The target is a type II toxin-antitoxin system RelE/ParE family toxin from Gammaproteobacteria.

Target sequence (residues cited without a prefix): MYEVKFSKKASKAYKKLPGDVRIRIDQKLNYLRNSPRGPDTKKLAGMQNAYRTRVGTYRIVYEIEDEKLIVWIVDVGHRSSIYQ

Starting antibody Fv (heavy chain H: and light chain L:, each numbered sequentially): VH: QVQLVQSGAEVKKPGASVKVSCKASGYTFDQVEMHWVRQAPGQGLEWMGYIDAEDGETKYNEKFKGKATMTSDTSASTAYMELSSLRSDDTAVYYCARQFLFIRRFDYWGQGTTVTVSS VL: DIVMTQSPSTLSASVGDRVTITCKASQSVSNFLAWYQQKPGKAPKLLISDASTLQSGVPSRFSGSGSGTEFTLTISSLQPDDFATYFCQQGYSTPYTFGQGTKLEIK

Predicted complex (target, then binder):
Amino acid sequence: MYEVKFSKKASKAYKKLPGDVRIRIDQKLNYLRNSPRGPDTKKLAGMQNAYRTRVGTYRIVYEIEDEKLIVWIVDVGHRSSIYQ
Amino acid sequence: QVQLVQSGAEVKKPGASVKVSCKASGYTFDQVEMHWVRQAPGQGLEWMGYIDAEDGETKYNEKFKGKATMTSDTSASTAYMELSSLRSDDTAVYYCARQFLFIRRFDYWGQGTTVTVSS
Amino acid sequence: DIVMTQSPSTLSASVGDRVTITCKASQSVSNFLAWYQQKPGKAPKLLISDASTLQSGVPSRFSGSGSGTEFTLTISSLQPDDFATYFCQQGYSTPYTFGQGTKLEIK
């Protein structure tokens, strides 16, 4: 099981999410602890071991550190505010 | 090792105040919420609220607004809860409990602080 | 507030028995349901998260199931160490709420 951690940017963005969206985001984050490379996941070009997953119109951008079993959440937000 | 160590038992008279401390160790004090849960004698568990360890934001169960005040000292990795205007029905064990930011459950608990309010 | 109702309030069973504790929510809590074990004079200990995920170090005889409004905790073969009070907790919305508890007594 992976440990999930947030960058400072991602933590601030996460805290600003609407309550109903946060519920669904939290479900996805718990899923990533067990399956960080699931079917809804897209590997991001030009970034080392970085991924994007979606929750409705929202996106979670994260990096996987397999040696330490850590998933680093680097950004969370509406698809219109997340480039790539 | 994650550990939450709370201050010792308190005996107070009605109308007094008490401040319970919860010192955290064994993890970085960011991205966690420190929650407080009470358990009256022979009763179940009751969620009181939390303080965000990083930015000091609080959320209270409406039942405890005006009764409880939650603060933190990030440099000391310590959370506090002050109970004011104590009454006999405030007699309980008070736990601090850690929630990692998104998990919505308490993976580590302090040992509890018994507060007894008697005349 | 979401009311969590446990049944039974007290359960007597023998070593080796299969026991089941039920937790019902007054509205859907999705899978945001945790189970705790509490022994006298001790803090609660997390057993199950997300309705069914067994916490590290918890014996495999413990299992959880359910979603939405109805959840169960099962102990497949009761051991003497399992004598305790068990609580469910919803984490769907604040205020977080707990069931009233189920006291498991060894017959």
């Amino acid at each position: 099981m992976y440990e999930v951690k947030f960058s400072k940017k991602a933590s601030k963005a996460y805290k600003k999410l609407p309550g109903d969206v946060r519920i669904r985001i939290d479900q996805k984050l718990n899923y990533l602890r067990n399956s960080p490379r699931g079917p809804d996941t897209k590997k991001l070009a030009g970034m080392q071991n970085a991924y994007r997953t979606r929750v409705g119109t929202y996106r979670i951008v994260y990096e996987i550190e397999d040696e330490k079993l850590i998933v680093w959440i680097v950004d969370v937000g509406h698809r219109s505010s997340i480039y790539q | 090792q994650v550990q939450l160590v709370q201050s010792g038992a308190e005996v107070k008279k009605p109308g007094a105040s008490v401040k319970v401390s919860c010192k955290a160790s064994g993890y970085t004090f960011d991205q966690v919420e420190m929650h407080w849960v009470r358990q009256a004698p022979g009763q179940g568990l009751e969620w009181m609220g939390y303080i965000d360890a990083e930015d000091g934001e609080t959320k209270y169960n409406e039942k405890f607004k005006g009764k409880a005040t939650m603060t933190s000292d990030t440099s000391a990795s310590t959370a506090y809860m002050e109970l004011s205007s104590l009454r006999s029905d405030d007699t309980a064990v008070y736990y601090c409990a850690r929630q990692f930011l998104f998990i919505r459950r308490f993976d580590y608990w302090g040992q509890g602080t018994t507060v007894t309010v008697s005349s | 507030d979401i009311v969590m109702t446990q049944s039974p309030s007290t359960l007597s069973a023998s070593v080796g028995d299969r026991v089941t504790i039920t937790c019902k929510a007054s509205q859907s809590v999705s899978n945001f349901l945790a189970w705790y074990q509490q022994k006298p004079g001790k803090a609660p200990k997390l057993l199950i998260s997300d309705a069914s995920t067994l916490q590290s170090g918890v014996p495999s005889r413990f299992s959880g199931s359910g979603s939405g409004t109805e959840f169960t905790l099962t102990i497949s073969s009761l051991q003497p160490d399992d004598f305790a009070t068990y609580f469910c907790q919803q984490g769907y919305s604040t205020p977080y709420t707990f069931g009233q508890g189920t006291k498991l007594e060894i017959k």

All structures and binding outcomes here are computed predictions rather than measurements.

Problem. H:R105 hydrogen-bonds to N30 near the like-charged R33. H:I103 grazes both, and L:D50 grazes N30. Classify the effect of H:I103→Q/H:R105→W/L:D50→N on predicted affinity: enhancing, neutral, or detrimental?

Solution. Neutral, so the start remains the running best. H:W105 packs against N30, while the other two positions stay peripheral. H:L101 gains a backbone hydrogen bond to Y14, but H:F100 loses its packing with V4, and H:F102 with D26. Gains and losses may cancel.

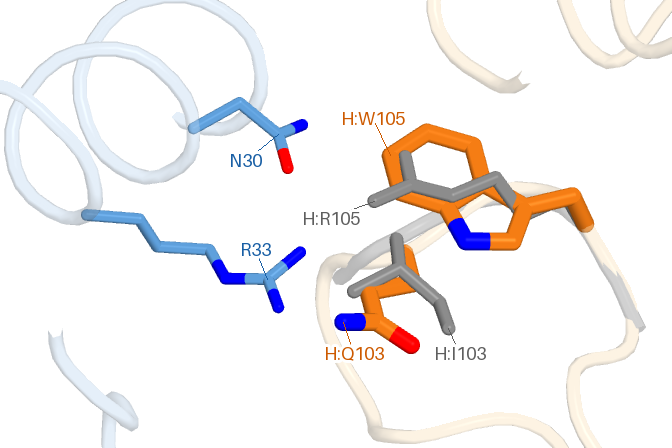
H:R105→W/H:I103→Q is shown near N30 and R33, with old side chains gray, new ones orange and target residues blue. In every panel, a dashed line is a polar contact in that particular model; the text goes by what most predictions agree on, which may be fewer bonds.

Problem. H:D52 forms a salt bridge with K15, H:L101 rests on F6 and Y14, and H:R104 lies against I23 and D26, pairing with the latter's charge. True or false: with H:D52→W/H:L101→M/H:R104→H, the binder is no longer predicted to bind as well as the running best.

Solution. True, it is predicted to bind less well. The mutant cannot be placed reliably, so its contacts are unknown. Removing two charged partners is a plausible cause, though no substitution is isolated.

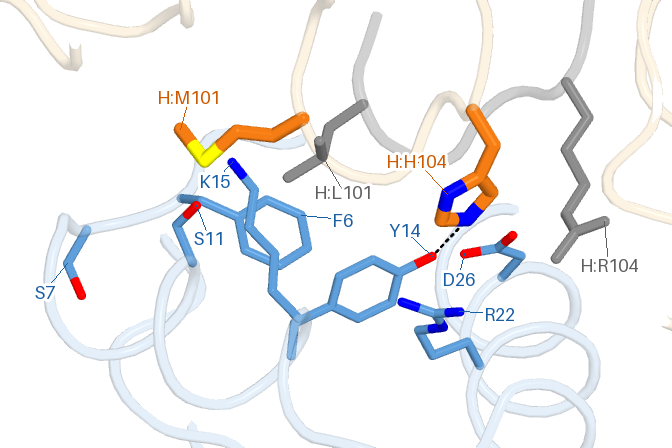
H:L101→M/H:R104→H is shown with F6, Y14, K15 and D26.

Problem. H:L101 contacts F6 and Y14, while L:S30 hydrogen-bonds to Q27 and L:N31 brushes it. Is the H:L101→D/L:S30→I/L:N31→S mutant predicted to bind more strongly?

Solution. No, it is predicted to bind far more weakly, and no dependable pose emerges. Burying a carboxylate against two aromatic rings is probably costly, but the light-chain substitutions may contribute.

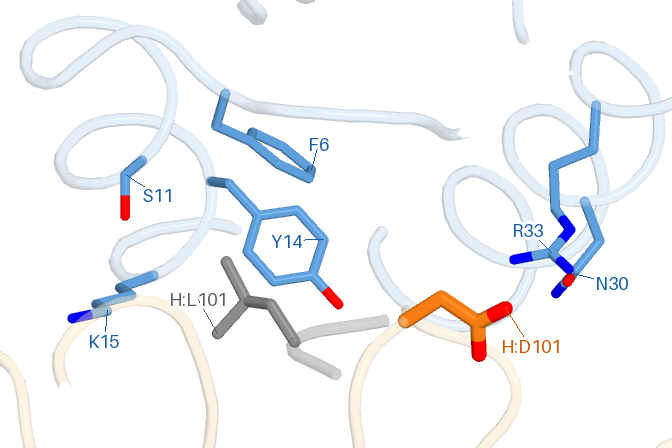
H:L101→D is overlaid on the earlier design's pose near F6, S11, Y14 and K15.

Problem. H:R104, in CDR-H3, touches I23 and forms a salt bridge with D26 on a target helix. Evaluate H:R104→K: better predicted binder, worse, or equivalent?

Solution. A far worse predicted binder, with no trustworthy placement. Lysine keeps the charge, which suggests that the site depends on arginine's reach or its flat guanidinium group, able to engage both carboxylate oxygens.

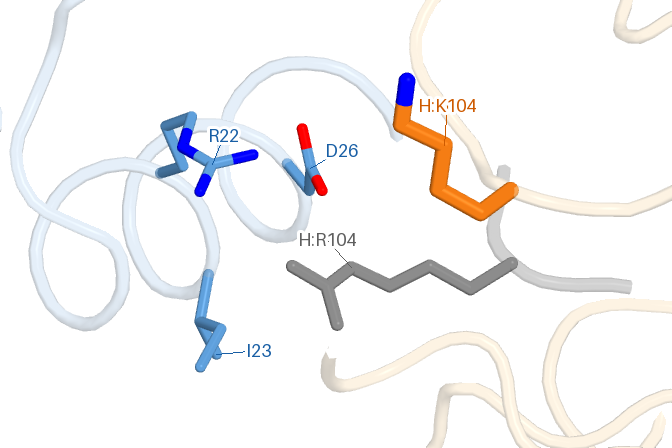
H:R104→K is shown beside R22, I23 and D26.

Problem. H:Q31, in CDR-H1, packs against the strand residue F6 and hydrogen-bonds to its backbone. Could H:Q31→V weaken the modelled interaction?

Solution. Yes, it is expected to weaken it. The pose is uncertain, but valine is shorter and its side chain cannot hydrogen-bond, so the link to the strand is probably lost.

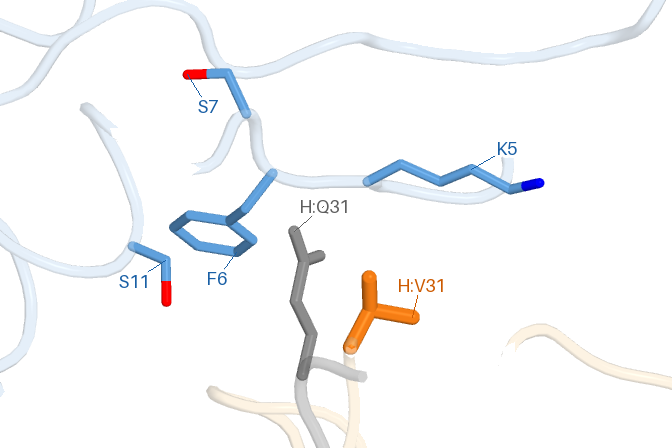
H:Q31→V is shown with K5, F6, S7 and S11.

Problem. H:Q31 holds the F6 backbone, while H:E54 and H:R104 form salt bridges with K15 and D26, respectively. Does H:Q31→P/H:E54→W/H:R104→Q show enhanced predicted affinity over the running best?

Solution. No, predicted affinity is greatly diminished, and the binding geometry is unresolved. Losing H:R104 could be enough, judging by the lysine mutant, but two other polar partners disappear with it.

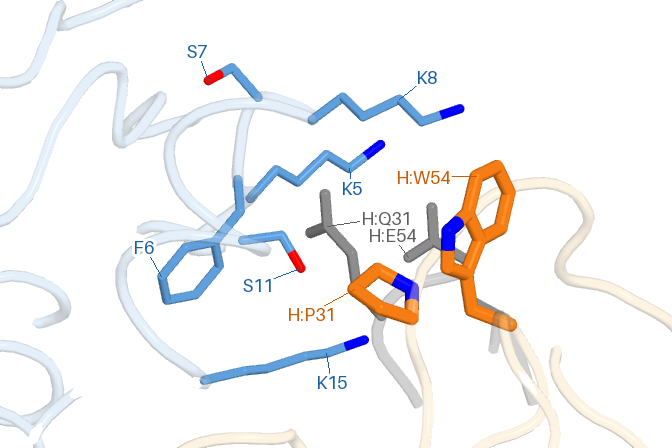
H:Q31→P/H:E54→W is overlaid on the earlier design's pose near F6, S11 and K15.

Problem. H:Q31 engages F6, H:F100 leans on V4, and L:F32 covers I23, D26 and Q27. Classify the effect of H:Q31→H/H:F100→L/L:F32→Y on computed affinity: enhancing, neutral, or detrimental?

Solution. Detrimental. Each substitution is fairly conservative, and without a reliable pose, contacts cannot explain the result.

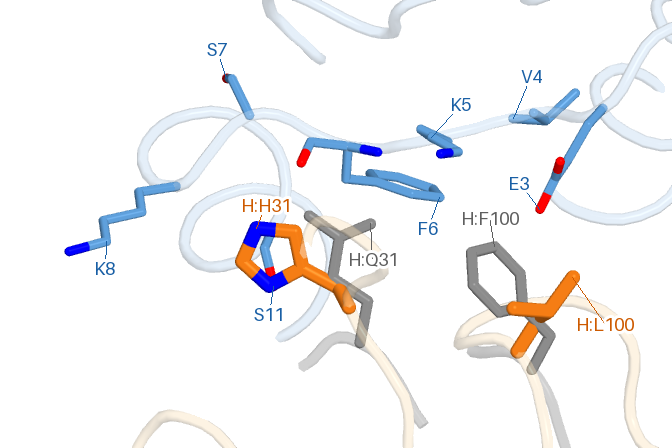
H:Q31→H/H:F100→L is shown with E3, V4, K5 and F6.

Problem. H:F102 nestles among V4, F6, Y14, D26, L29, N30 and R33. H:L101 shares F6 and Y14, and L:D50 skims N30. True or false: with H:L101→Y/H:F102→N/L:D50→Q, predicted binding falls below that of the running best.

Solution. True, it is expected to bind less well, and its placement is uncertain. A small, polar asparagine probably cannot fill the phenylalanine's space between strand and helix, although the other substitutions may share the blame.

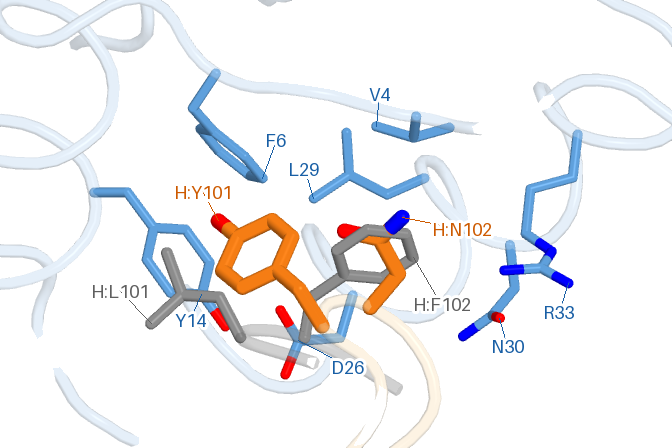
H:F102→N/H:L101→Y is overlaid on the earlier design's pose among V4, F6, Y14, L29 and N30.

Problem. H:I103, in CDR-H3, makes only glancing contact with N30 and R33. Is the H:I103→L mutant predicted to bind more strongly?

Solution. Yes, it is predicted to bind more strongly and becomes the running best. H:L103 packs against R33, and H:F102 gains a backbone hydrogen bond to N30. Moving the side-chain branch farther from the backbone may let the loop settle against the helix.

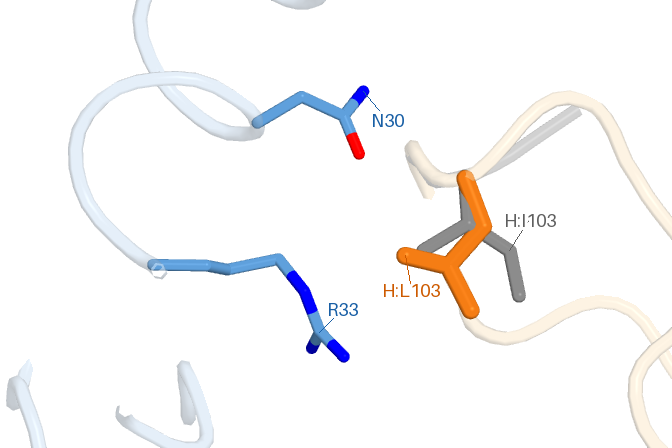
H:I103→L is shown beside N30 and R33.

Problem. H:L101, in the same loop, makes nonpolar contact with F6 and Y14. Evaluate H:L101→R: better predicted binder, worse, or equivalent?

Solution. A better predicted binder, and the substitution is carried forward. H:R101 keeps both ring contacts and hydrogen-bonds to S11, though it approaches the positive K15. H:E54 switches from K15 to a hydrogen bond with S11, and H:E57 forms a salt bridge with K15. Packing also shifts: H:Q31 gains K5, while H:F100 loses F6 and H:F102 loses Y14. Arginine likely suits the site by combining a nonpolar stem with a polar tip, while the acidic CDR-H2 offsets the repulsion.

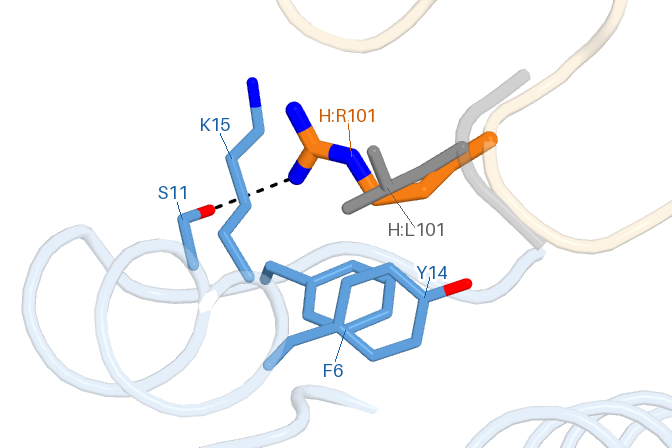
H:L101→R is shown with F6, S11, Y14 and K15.

Problem. H:F100 rests on V4, L:S30 hydrogen-bonds to Q27, and L:Y96 has no lasting target contact. Could H:F100→R/L:S30→I/L:Y96→W weaken the modelled interaction?

Solution. Unlikely; it is predicted to strengthen it greatly, and all three substitutions join the running best. H:R100 forms a salt bridge with E3, L:I30 only brushes I23 and Q27, and L:W96 makes no persistent contact. H:Q31 loses its packing with K5. The new charge pair is the most visible explanation, but no mutant tests it alone.

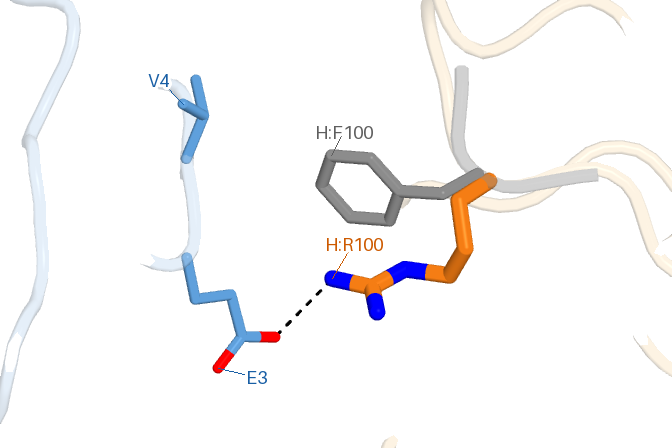
H:F100→R is shown beside E3 and V4.

Problem. In the running best, L:D50 of CDR-L2 now hydrogen-bonds to N30. Does L:D50→V show enhanced predicted affinity?

Solution. No, predicted affinity is diminished. Valine scarcely reaches N30, and L:F32 loses its packing with I23. H:F102 gains a backbone hydrogen bond to N30, H:R104 packs against D26 and L:I30 against Q27, but these apparently fail to make up for the aspartate.

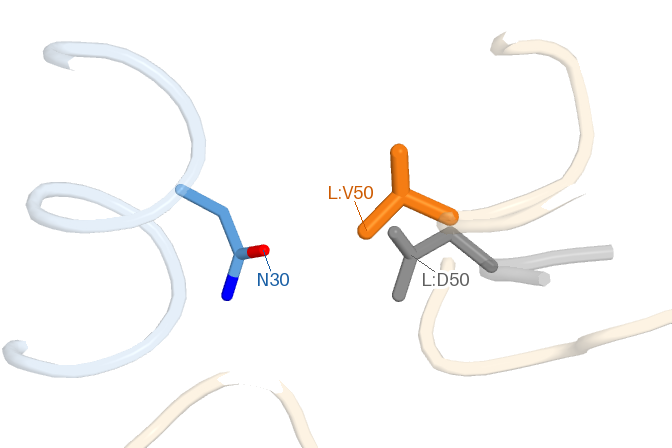
L:D50→V is shown beside N30.

Problem. H:R101 lies on F6 and Y14 and hydrogen-bonds to S11, close to K15. Classify the effect of H:R101→I on predicted affinity: enhancing, neutral, or detrimental?

Solution. Strongly detrimental. Isoleucine keeps the ring contacts and adds a backbone hydrogen bond to Y14, while H:R100 bonds to the V4 backbone. However, S11 loses its bonds to H:R101 and H:E54, and the bridge from H:E57 to K15 breaks. This polar network seems to outweigh any relief from charge repulsion.

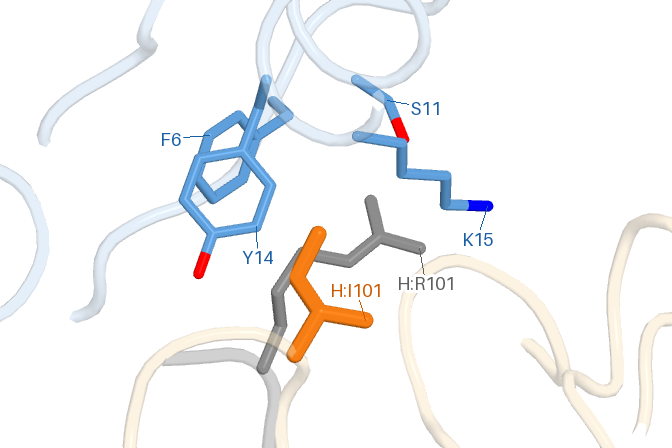
H:R101→I is shown with F6, S11, Y14 and K15.

Problem. The running best retains L:D50 and its hydrogen bond to N30. True or false: with L:D50→S, the binder is no longer predicted to bind as well.

Solution. True, it is predicted to bind less well. Serine also hydrogen-bonds to N30, so the contacts do not explain the drop. Both serine and valine remove a negative charge, which may matter in a binder with an arginine-rich CDR-H3.

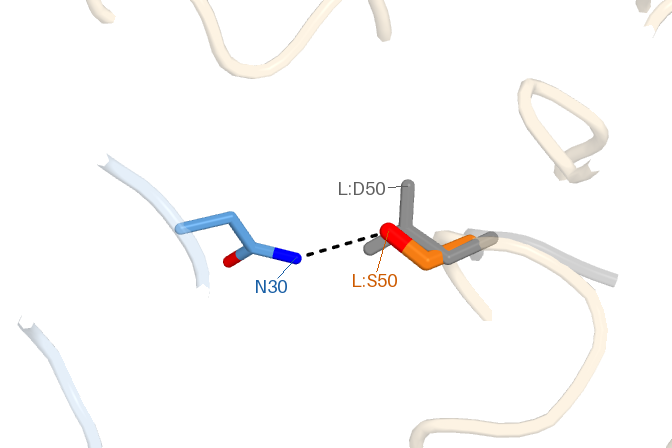
L:D50→S is shown beside N30.

Problem. H:R101 links the F6 and Y14 rings with S11. Is the H:R101→L mutant predicted to bind more strongly?

Solution. No, it is predicted to bind far more weakly. Leucine packs against F6, Y14 and K15, H:E54 pairs with K15 again, and H:F102 regains Y14. Arginine's bond to S11 and the H:E57 salt bridge are lost, again suggesting that packing cannot replace them.

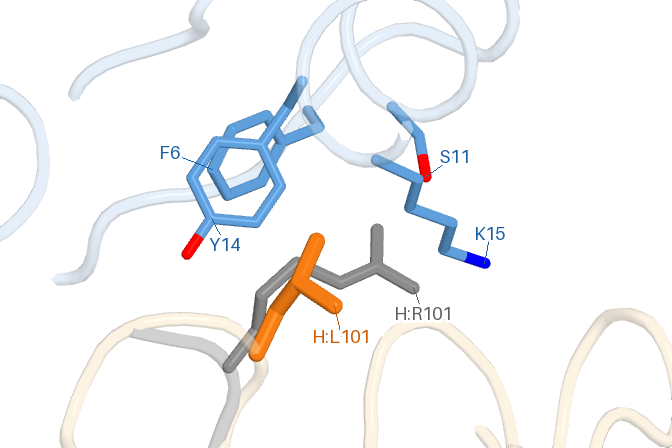
H:R101→L is shown with F6, S11, Y14 and K15.

Problem. H:R101 remains in place against F6, Y14 and S11. Does H:R101→Y show enhanced predicted affinity over the running best?

Solution. No, predicted affinity is diminished. Tyrosine contacts both rings but makes no hydrogen bond to S11. The H:E57 salt bridge survives, which may explain why the penalty is smaller than with isoleucine or leucine.

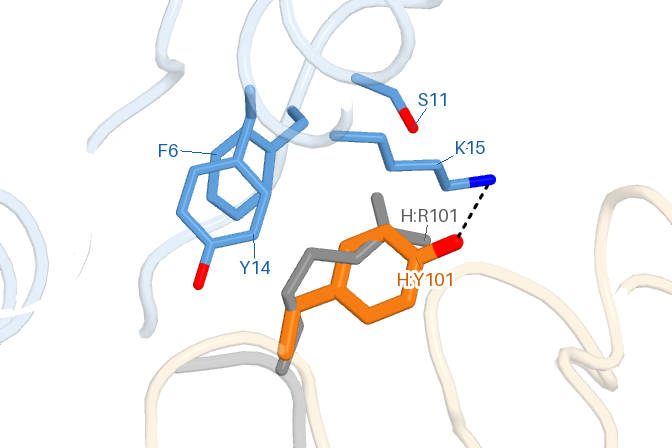
H:R101→Y is shown with F6, S11, Y14 and K15.

The best design overall carries H:F100→R/H:L101→R/H:I103→L/L:S30→I/L:Y96→W and is predicted to bind far better than the start.

Final sequence: VH: QVQLVQSGAEVKKPGASVKVSCKASGYTFDQVEMHWVRQAPGQGLEWMGYIDAEDGETKYNEKFKGKATMTSDTSASTAYMELSSLRSDDTAVYYCARQRRFLRRFDYWGQGTTVTVSS VL: DIVMTQSPSTLSASVGDRVTITCKASQSVINFLAWYQQKPGKAPKLLISDASTLQSGVPSRFSGSGSGTEFTLTISSLQPDDFATYFCQQGYSTPWTFGQGTKLEIK

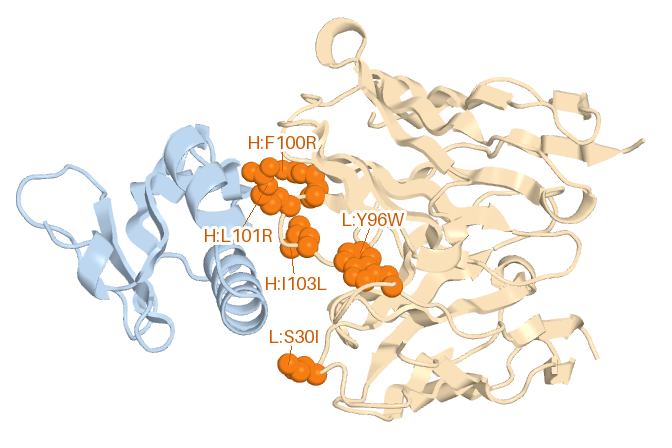
The final complex is shown with the target pale blue, the binder pale orange and side chains that differ from the start as orange spheres.

Against this target, the predictions favor an interface centered on CDR-H3. Single substitutions support arginine at H:101 to cover F6 and Y14 while reaching S11, leucine at H:103 against R33, and arginine at H:104 to pair with D26. They also support glutamine at H:31 for the F6 backbone and aspartate at L:50 beside N30. Arginine at H:100 facing E3, phenylalanine at H:102 between strand and helix, and acidic H:D52, H:D55 and H:E57 around K15 also appear favorable, on the weaker evidence of contacts and combined substitutions.

The predictions disfavor trading the polar side chains at H:31, H:101 and L:50 for purely hydrophobic ones. They also warn against assuming that a matching charge or hydrogen bond is enough, since lysine at H:104 and serine at L:50 both lower predicted affinity.